Side-chain swaps in a nanobody against a DUF721 protein

The target is a DUF721 domain-containing protein from Terriglobus, with the sequence: MQTMRDLLRSVLGDSLSALPPVERLAAAWPVAAGSSIAVHSLVARLEGTVVTVHVADRAWLQQLRSMTPQLRGELSRIARVPLTDILFEYSHD

The starting nanobody, numbered sequentially along its chain, is: DVQLVESGGGSVQAGGSLRLSCAASGKTSSIVAMGWFRQAPGKEREGVAAGLTLIPMTYYADSVKGRFTVSLDNAENTVYLQMNSLKPEDTALYYCAAAIRFGGLYLRPKRYAYWGQGTQVTVSS

Structure prediction before any mutation:
């Protein structure tokens, strides 16, 4: 829901402002991606402006990679961290 | 450090309800998620339900959706699991857990740093 997501985005961003960028991204990921995606994935690290997300099921990789532009935009906006890319990697965790 | 104490387990007949509680103490401000896990004899520990402390997002295993509800009381540092329409398959030792790292995967045991001792739930036919 756009209105609820916009509200959560604003409140979460203000609450996280003191955290390092990678922790802001990690906290924002469930809101940016939604619970269905977040139950299968984890923000692992930030290198420059590229965030790596570990995915627990290899079958999801192709679909998530196709969604990268939307997910990157939402994640960057909610976490208030500039991003040029999201890399999705399989991790058995 | 964080200590977790579960309560509310017991025996019920199929179709019954139970409410589990888990109180957190210690450095509770570091907790970003609280979750419930269960382990039946001979099986691996599995995630049941979890909730985030900063926003009202919750996660449920498919096997319990619609029957179980997780809720957090941040003022009391307590997480609850309301279990309705219980089945014999729900019989297990139920653990409370607390996560201190953001990121996701909140139904996976490896995300959780602190664990309670467990409370037994037995559902008889």
């Amino acid at each position: 829901m756009q209105t609820m997501r916009d509200l959560l985005r604003s409140v979460l961003g203000d609450s996280l402002s003191a955290l390092p960028p990678v922790e802001r991204l990690a906290a924002a990921w469930p809101v940016a991606a939604g619970s269905s995606i977040a139950v299968h994935s984890l923000v692992a690290r930030l290198e420059g402006t590229v965030v790596t997300v570990h995915v627990a099921d290899r079958a999801w990789l192709q679909q998530l990679r196709s969604m990268t532009p939307q997910l990157r935009g939402e994640l960057s906006r909610i976490a208030r961290v500039p991003l040029t890319d999201i890399l999705f990697e399989y991790s058995h965790d | 450090d964080v200590q977790l104490v579960e309560s509310g387990g017991g025996s019920v007949q199929a179709g019954g309800s139970l409410r589990l509680s888990c109180a957190a103490s210690g450095k509770t401000s570091s907790i970003v998620a609280m979750g419930w896990f269960r382990q039946a004899p001979g099986k691996e520990r599995e995630g049941v339900a979890a909730g985030l402390t900063l926003i009202p997002m919750t996660y449920y295993a498919d096997s319990v959706k619609g029957r179980f509800t997780v809720s957090l009381d941040n003022a009391e540092n307590t997480v609850y699991l309301q279990m309705n329409s219980l089945k014999p398959e729900d019989t297990a030792l139920y653990y409370c857990a607390a996560a201190i790292r953001f990121g996701g995967l909140y139904l996976r045991p490896k995300r959780y740093a602190y664990w309670g001792q467990g409370t037994q739930v037995t559902v008889s036919s």

All structures and binding effects here are model predictions, and experiments might show something different.

What verdict does the swap of binder Leu52 to Phe get for binding the target? Unfavourable: predicted binding goes down. Leu52, in the CDR2 loop, rests against Pro30 in a target helix. With Phe there, the model cannot settle on a reliable complex, so there are no new contacts to explain the loss. The starting design stays.

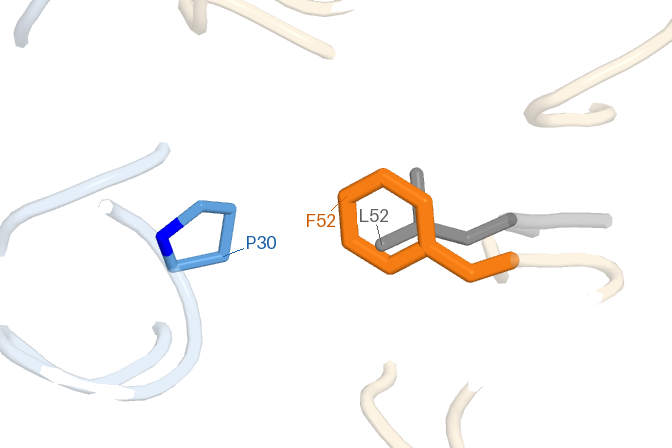
Leu52 to Phe beside target Pro30, with the old side chain in gray, the new one in orange and target residues in blue. The close-ups each come from a single predicted structure, whose polar contacts are dashed; the discussion ignores those that don't recur across predictions.

If binder Met57 is changed to Leu, what happens to binding? It is predicted to stay put. Met57, also in CDR2, lies against target Pro30, Val31 and Ser35. Leu keeps the first two and trades Ser35 for Leu8. Either hydrophobic side chain seems able to cover this largely nonpolar patch, and Met is kept.

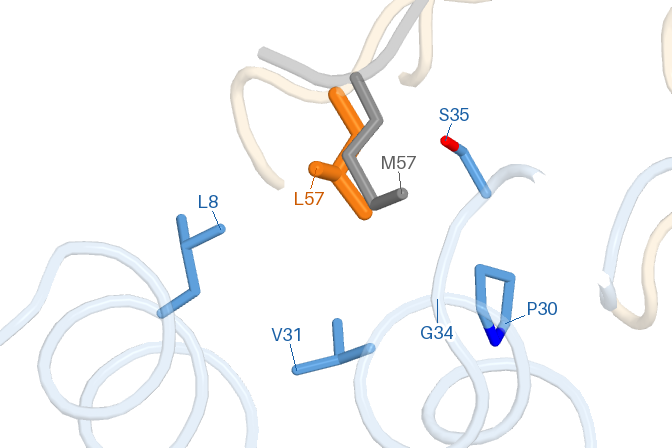
Met57 to Leu, with target Leu8, Pro30, Val31 and Ser35.

What is the expected affinity change for the binder's Leu52 to Tyr variant? An increase. Leu only packs against target Pro30, whereas Tyr keeps that contact, reaches Ala27 and forms a hydrogen bond to its backbone. Binder Ile55 also picks up target Val31. Since Phe, the same ring without a hydroxyl, does worse than Leu, the hydrogen bond is the likely source of the gain. This variant becomes the best design so far.

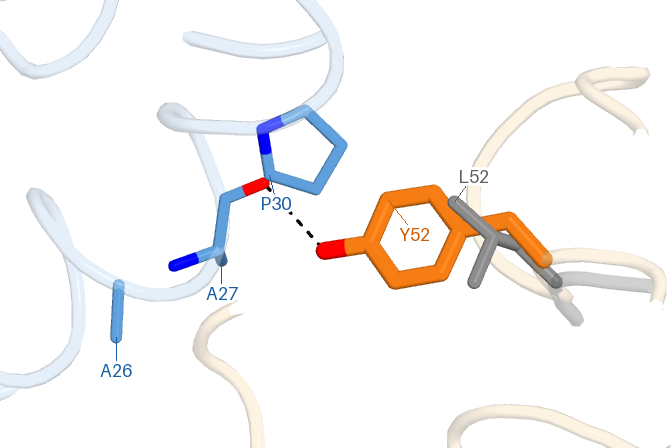
Leu52 to Tyr, with target Ala26, Ala27 and Pro30.

Does swapping binder Leu105 to Met improve affinity for the target? Yes, predicted affinity improves. This CDR3 residue makes backbone hydrogen bonds with target Ala38 and Ser41 and lies against His40, Ser41 and Leu42, where a helix gives way to a strand. Met preserves all of this and also reaches target Ala56, probably because its chain is longer and more flexible. Met105 is carried forward with Tyr52.

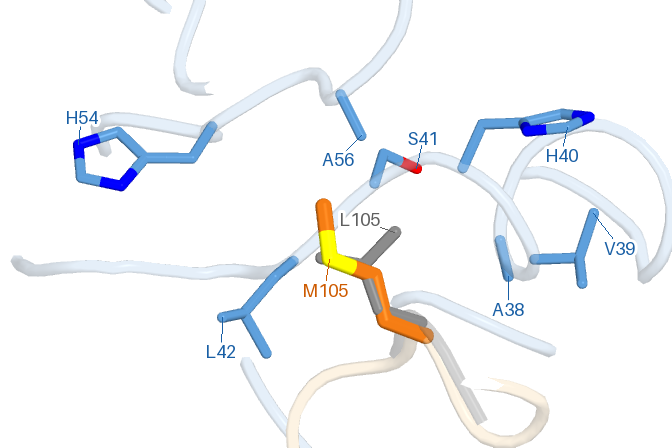
Leu105 to Met, with target Ala38, His40, Ser41, Leu42 and Ala56.

How would binder Tyr59 to Arg change engagement with the target? It greatly weakens predicted engagement. The Tyr ring, in CDR2, sits against Ser35 and Val39 on a target helix, and with Arg no trustworthy binding arrangement emerges. A flexible, charged side chain is presumably a poor substitute for a flat ring on this uncharged surface. Tyr stays.

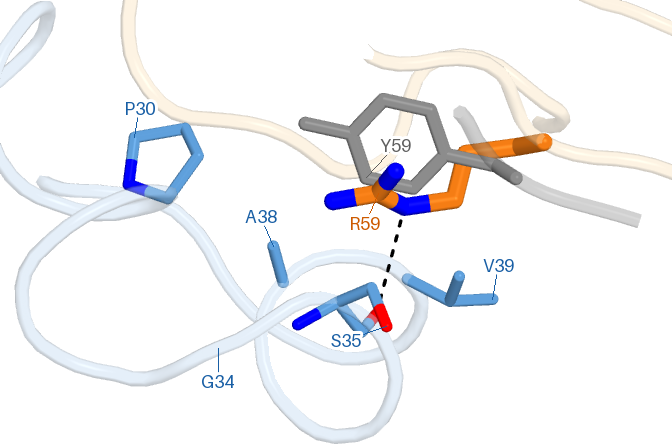
Tyr59 to Arg, with target Pro30, Ser35, Ala38 and Val39.

What happens to binding in the binder's Phe102 to His variant? It is predicted to fall sharply. Phe102, in CDR3, covers target Ala26 and Ala27, while the His variant cannot be placed on the target with confidence. Alanine side chains offer only methyl groups, so a smaller, more polar ring would probably lose hydrophobic contact and find little to repay it. Phe is retained.

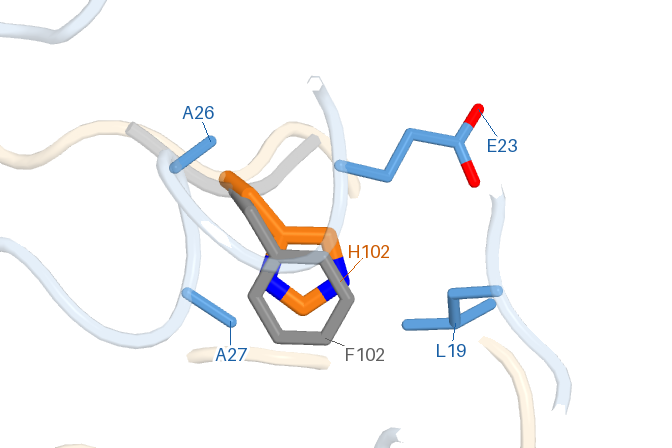
Phe102 to His, with target Leu19, Glu23, Ala26 and Ala27.

What is the verdict on binder Gly103 to Ile? Strongly unfavourable: computed binding goes far down. The backbone of this CDR3 glycine forms hydrogen bonds with the backbones of target Ala26, in a helix, and Val43, in a strand. Ile leaves the model without a dependable complex. Such a close approach may leave no room for a side chain, or may need a backbone shape that only glycine adopts easily. Gly remains.

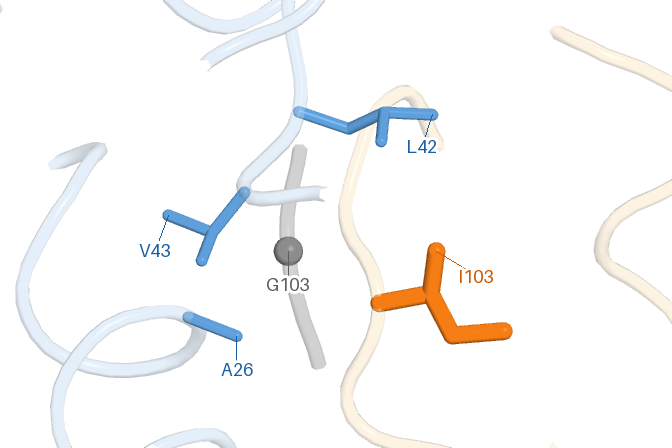
Gly103 to Ile, with target Ala26, Leu42 and Val43.

Suppose binder Arg108 is changed to Ile: what happens to binding? Predicted binding decreases. Arg108, in CDR3, only grazes target Ala56 and Asp93, and Ile makes no consistent contact at all. Such faint contacts explain little, though the swap may remove a useful attraction between the positive Arg and the negative Asp93. Arg is kept.

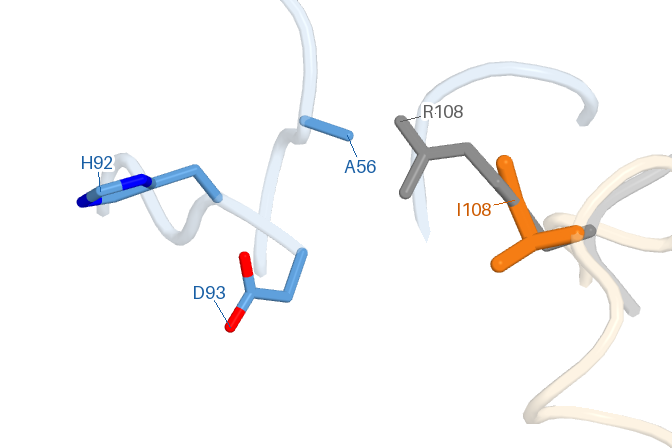
Arg108 to Ile, with target Ala56, His92 and Asp93.

What affinity change is expected for the binder's Leu107 to Ile variant? A decrease. At this CDR3 position both side chains lean on target Val39, so the contacts do not explain the difference. Ile branches closer to the backbone, which might suit the loop or the packing less well. Leu stays.

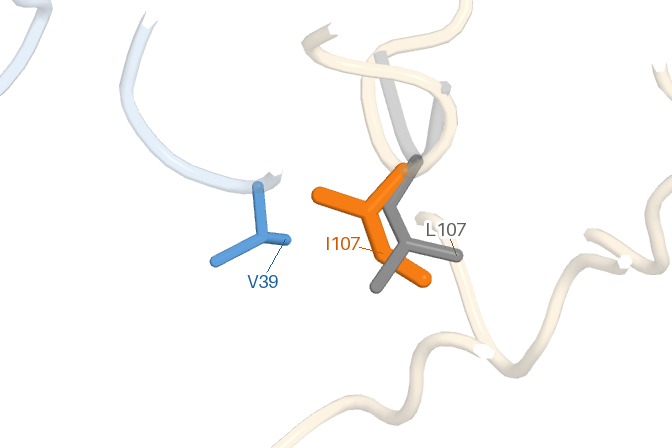
Leu107 to Ile, with target Val39.

Does binder Tyr59 to Phe improve affinity? Yes, predicted affinity improves greatly. Phe touches the same target residues as Tyr, Ser35 and Val39, and binder Met105 now also reaches target Val55. That small change hardly accounts for so large a gain. The Tyr hydroxyl shows no hydrogen bond to the target, so removing it may spare the cost of burying a polar group, a reading that also fits the poor result with Arg. The best design so far now carries Tyr52, Phe59 and Met105.

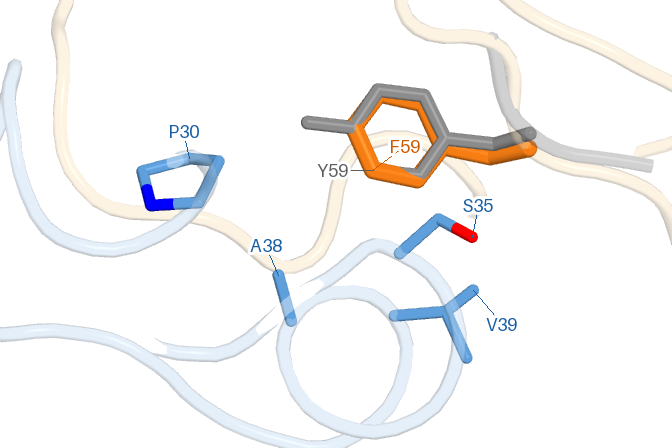
Tyr59 to Phe, with target Pro30, Ser35, Ala38 and Val39.

How would binder Met105 to Phe change engagement with the target? It weakens engagement in the model. Phe keeps the backbone hydrogen bonds to target Ala38 and Ser41 and the packing against His40, Ser41, Leu42 and Ala56, but loses Val55. A new contact between binder Phe59 and target Pro30 does not make up the difference. A rigid ring, like the branched Leu, seems to follow this surface less well than Met, which is retained.

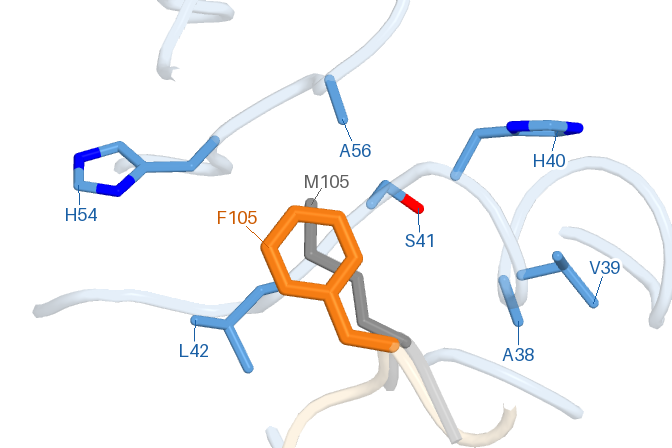
Met105 to Phe, with target Ala38, His40, Ser41, Leu42 and Ala56.

What happens to binding in the binder's Gly103 to Ser variant? It likely goes down, according to the prediction. Glycine's backbone hydrogen bonds to target Ala26 and Val43 disappear, and Ser merely brushes those residues and Leu42. Nearby, binder Phe102 gains target Leu19, and binder Arg111 leaves target Leu42 and forms a salt bridge with Asp93. Even a small side chain appears to shift the loop, at a cost the new contacts do not cover. Gly is kept.

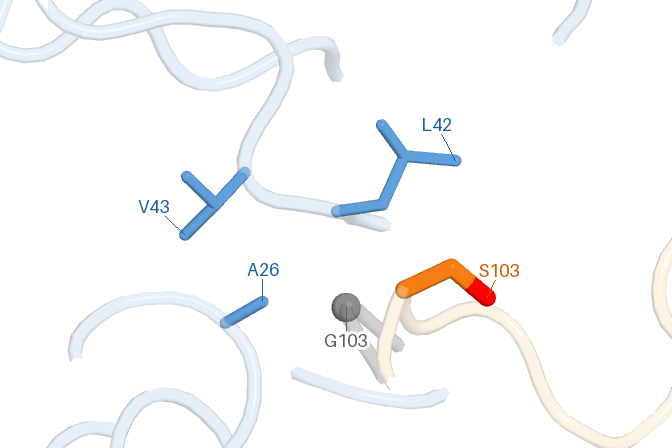
Gly103 to Ser, with target Ala26, Leu42 and Val43.

What verdict does binder Gly103 to Tyr receive? Unfavourable: modelled binding goes down. Tyr only skims target Leu42 and makes neither of glycine's hydrogen bonds. Binder Met105 also loses its backbone bonds to target Ala38 and Ser41 and its contact with Val55, although binder Phe102 gains target Leu19. The ring seems to pry this stretch of CDR3 away from the target strand, so Gly again stays.

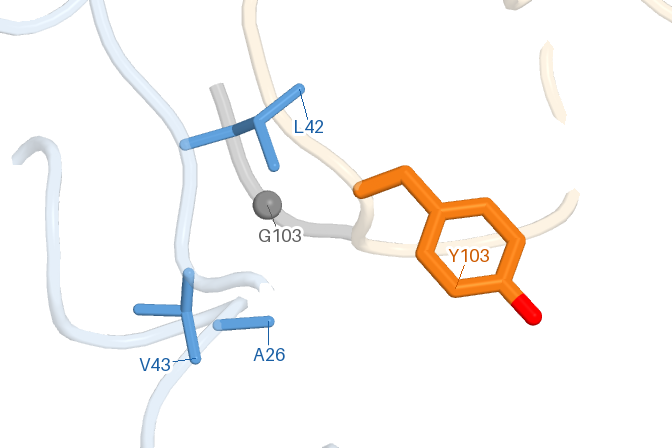
Gly103 to Tyr, with target Ala26, Leu42 and Val43.

If binder Tyr52 is changed to Phe, what happens to binding? Predicted binding decreases steeply. The ring still meets target Pro30, but the hydrogen bond to the Ala27 backbone is gone. The rest of CDR2 adjusts: binder Ile55 trades target Val31 for Leu8, binder Met57 gains Val31, and binder Phe59 gains Pro30. Only a hydroxyl has been removed, which points to its hydrogen bond as an anchor for the loop. Tyr is retained.

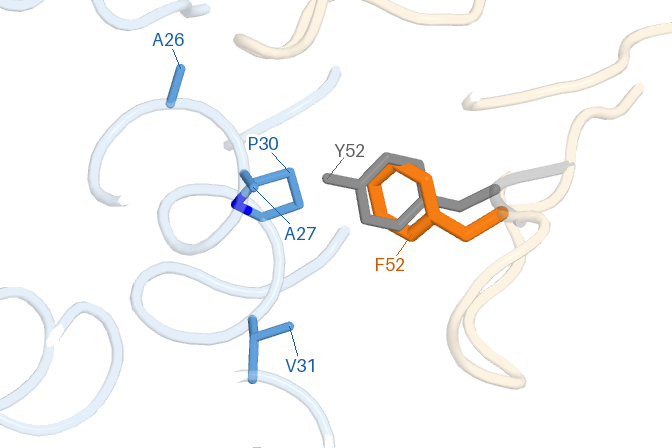
Tyr52 to Phe, with target Ala26, Ala27, Pro30 and Val31.

What is the expected affinity change for the binder's Ile55 to Val variant? None to speak of. Both side chains at this CDR2 position rest on target Val31, so the extra carbon of Ile apparently adds little. With nothing gained, Ile stays.

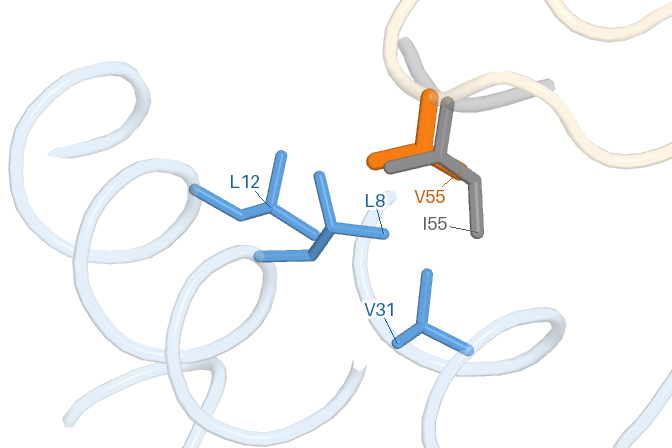
Ile55 to Val, with target Leu8, Leu12 and Val31.

Does binder Thr58 to Val improve affinity for the target? No, predicted affinity is steady. Thr and Val have similar shapes, and at this CDR2 position each makes only glancing contact with target Ser35. A salt bridge appears between binder Lys110 and target Asp93, but brings no clear benefit. Thr is kept.

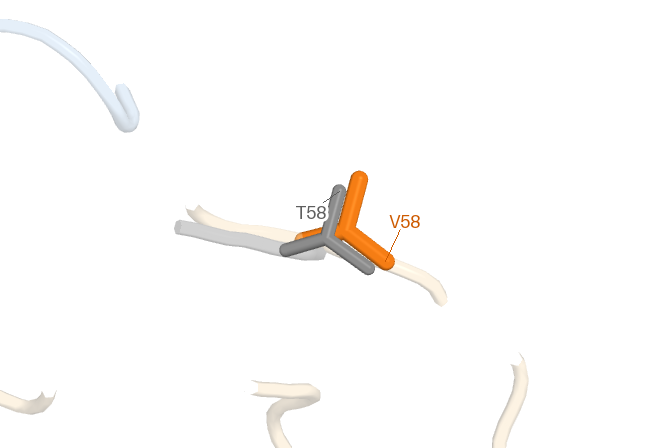
Thr58 to Val, with no target residue close enough to be drawn.

How would binder Tyr52 to Met change engagement with the target? It weakens computed engagement. Met holds on to target Pro30 but has no hydroxyl to bond with the Ala27 backbone. As with Leu and Phe, hydrophobic contact alone seems to fall short of what Tyr provides, and Tyr remains.

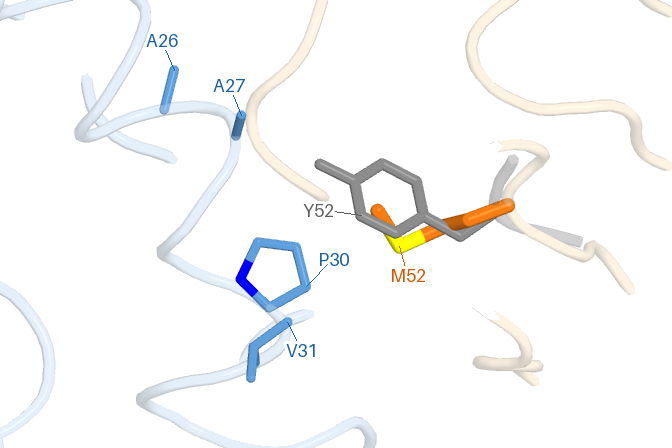
Tyr52 to Met, with target Ala26, Ala27, Pro30 and Val31.

Which design comes out best overall? It is the nanobody carrying Leu52 to Tyr, Tyr59 to Phe and Leu105 to Met. It is predicted to bind far better than the starting design, and its interface is modelled with confidence.

Its sequence is: DVQLVESGGGSVQAGGSLRLSCAASGKTSSIVAMGWFRQAPGKEREGVAAGYTLIPMTFYADSVKGRFTVSLDNAENTVYLQMNSLKPEDTALYYCAAAIRFGGMYLRPKRYAYWGQGTQVTVSS

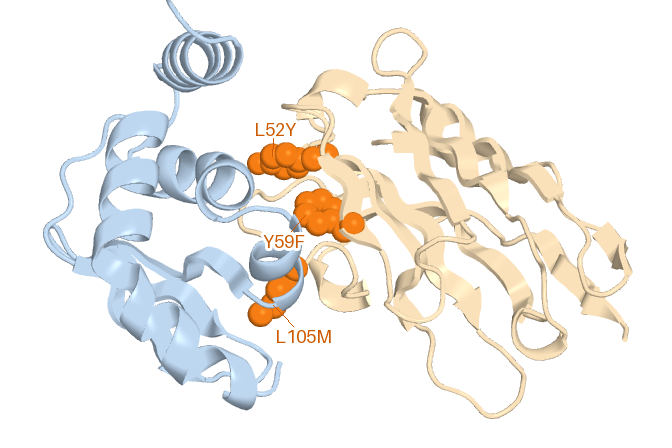
The whole final complex, with the target in pale blue, the binder in pale orange and the side chains that differ from the start as orange spheres.

What does this target want from a binder? The predictions favor hydrophobic cover of its helices, held by a few hydrogen bonds to its backbone. In CDR2 they favor Tyr at binder position 52, lying on target Pro30 and bonding to Ala27, and Phe at 59, against target Ser35 and Val39. The same hydroxyl thus helps at 52, where it has a partner, and hurts at 59, where it shows none. Binder positions 55 and 57 tolerate the similar hydrophobic side chains tried, and 58 accepts Thr or Val.

In CDR3, the predictions favor Phe102 over target Ala26 and Ala27, and Gly103 for backbone bonds to target Ala26 and Val43. They favor a flexible Met at 105, bonding through its backbone to target Ala38 and Ser41 while reaching Val55 and Ala56. They also prefer Leu at 107, against target Val39, and Arg at 108, which forms a salt bridge with target Asp93 in the final model. The things to avoid in the binder are a side chain at 103, polar or charged groups at 59 and 102, loss of the hydroxyl at 52, a rigid ring at 105, and Ile at 107 or 108.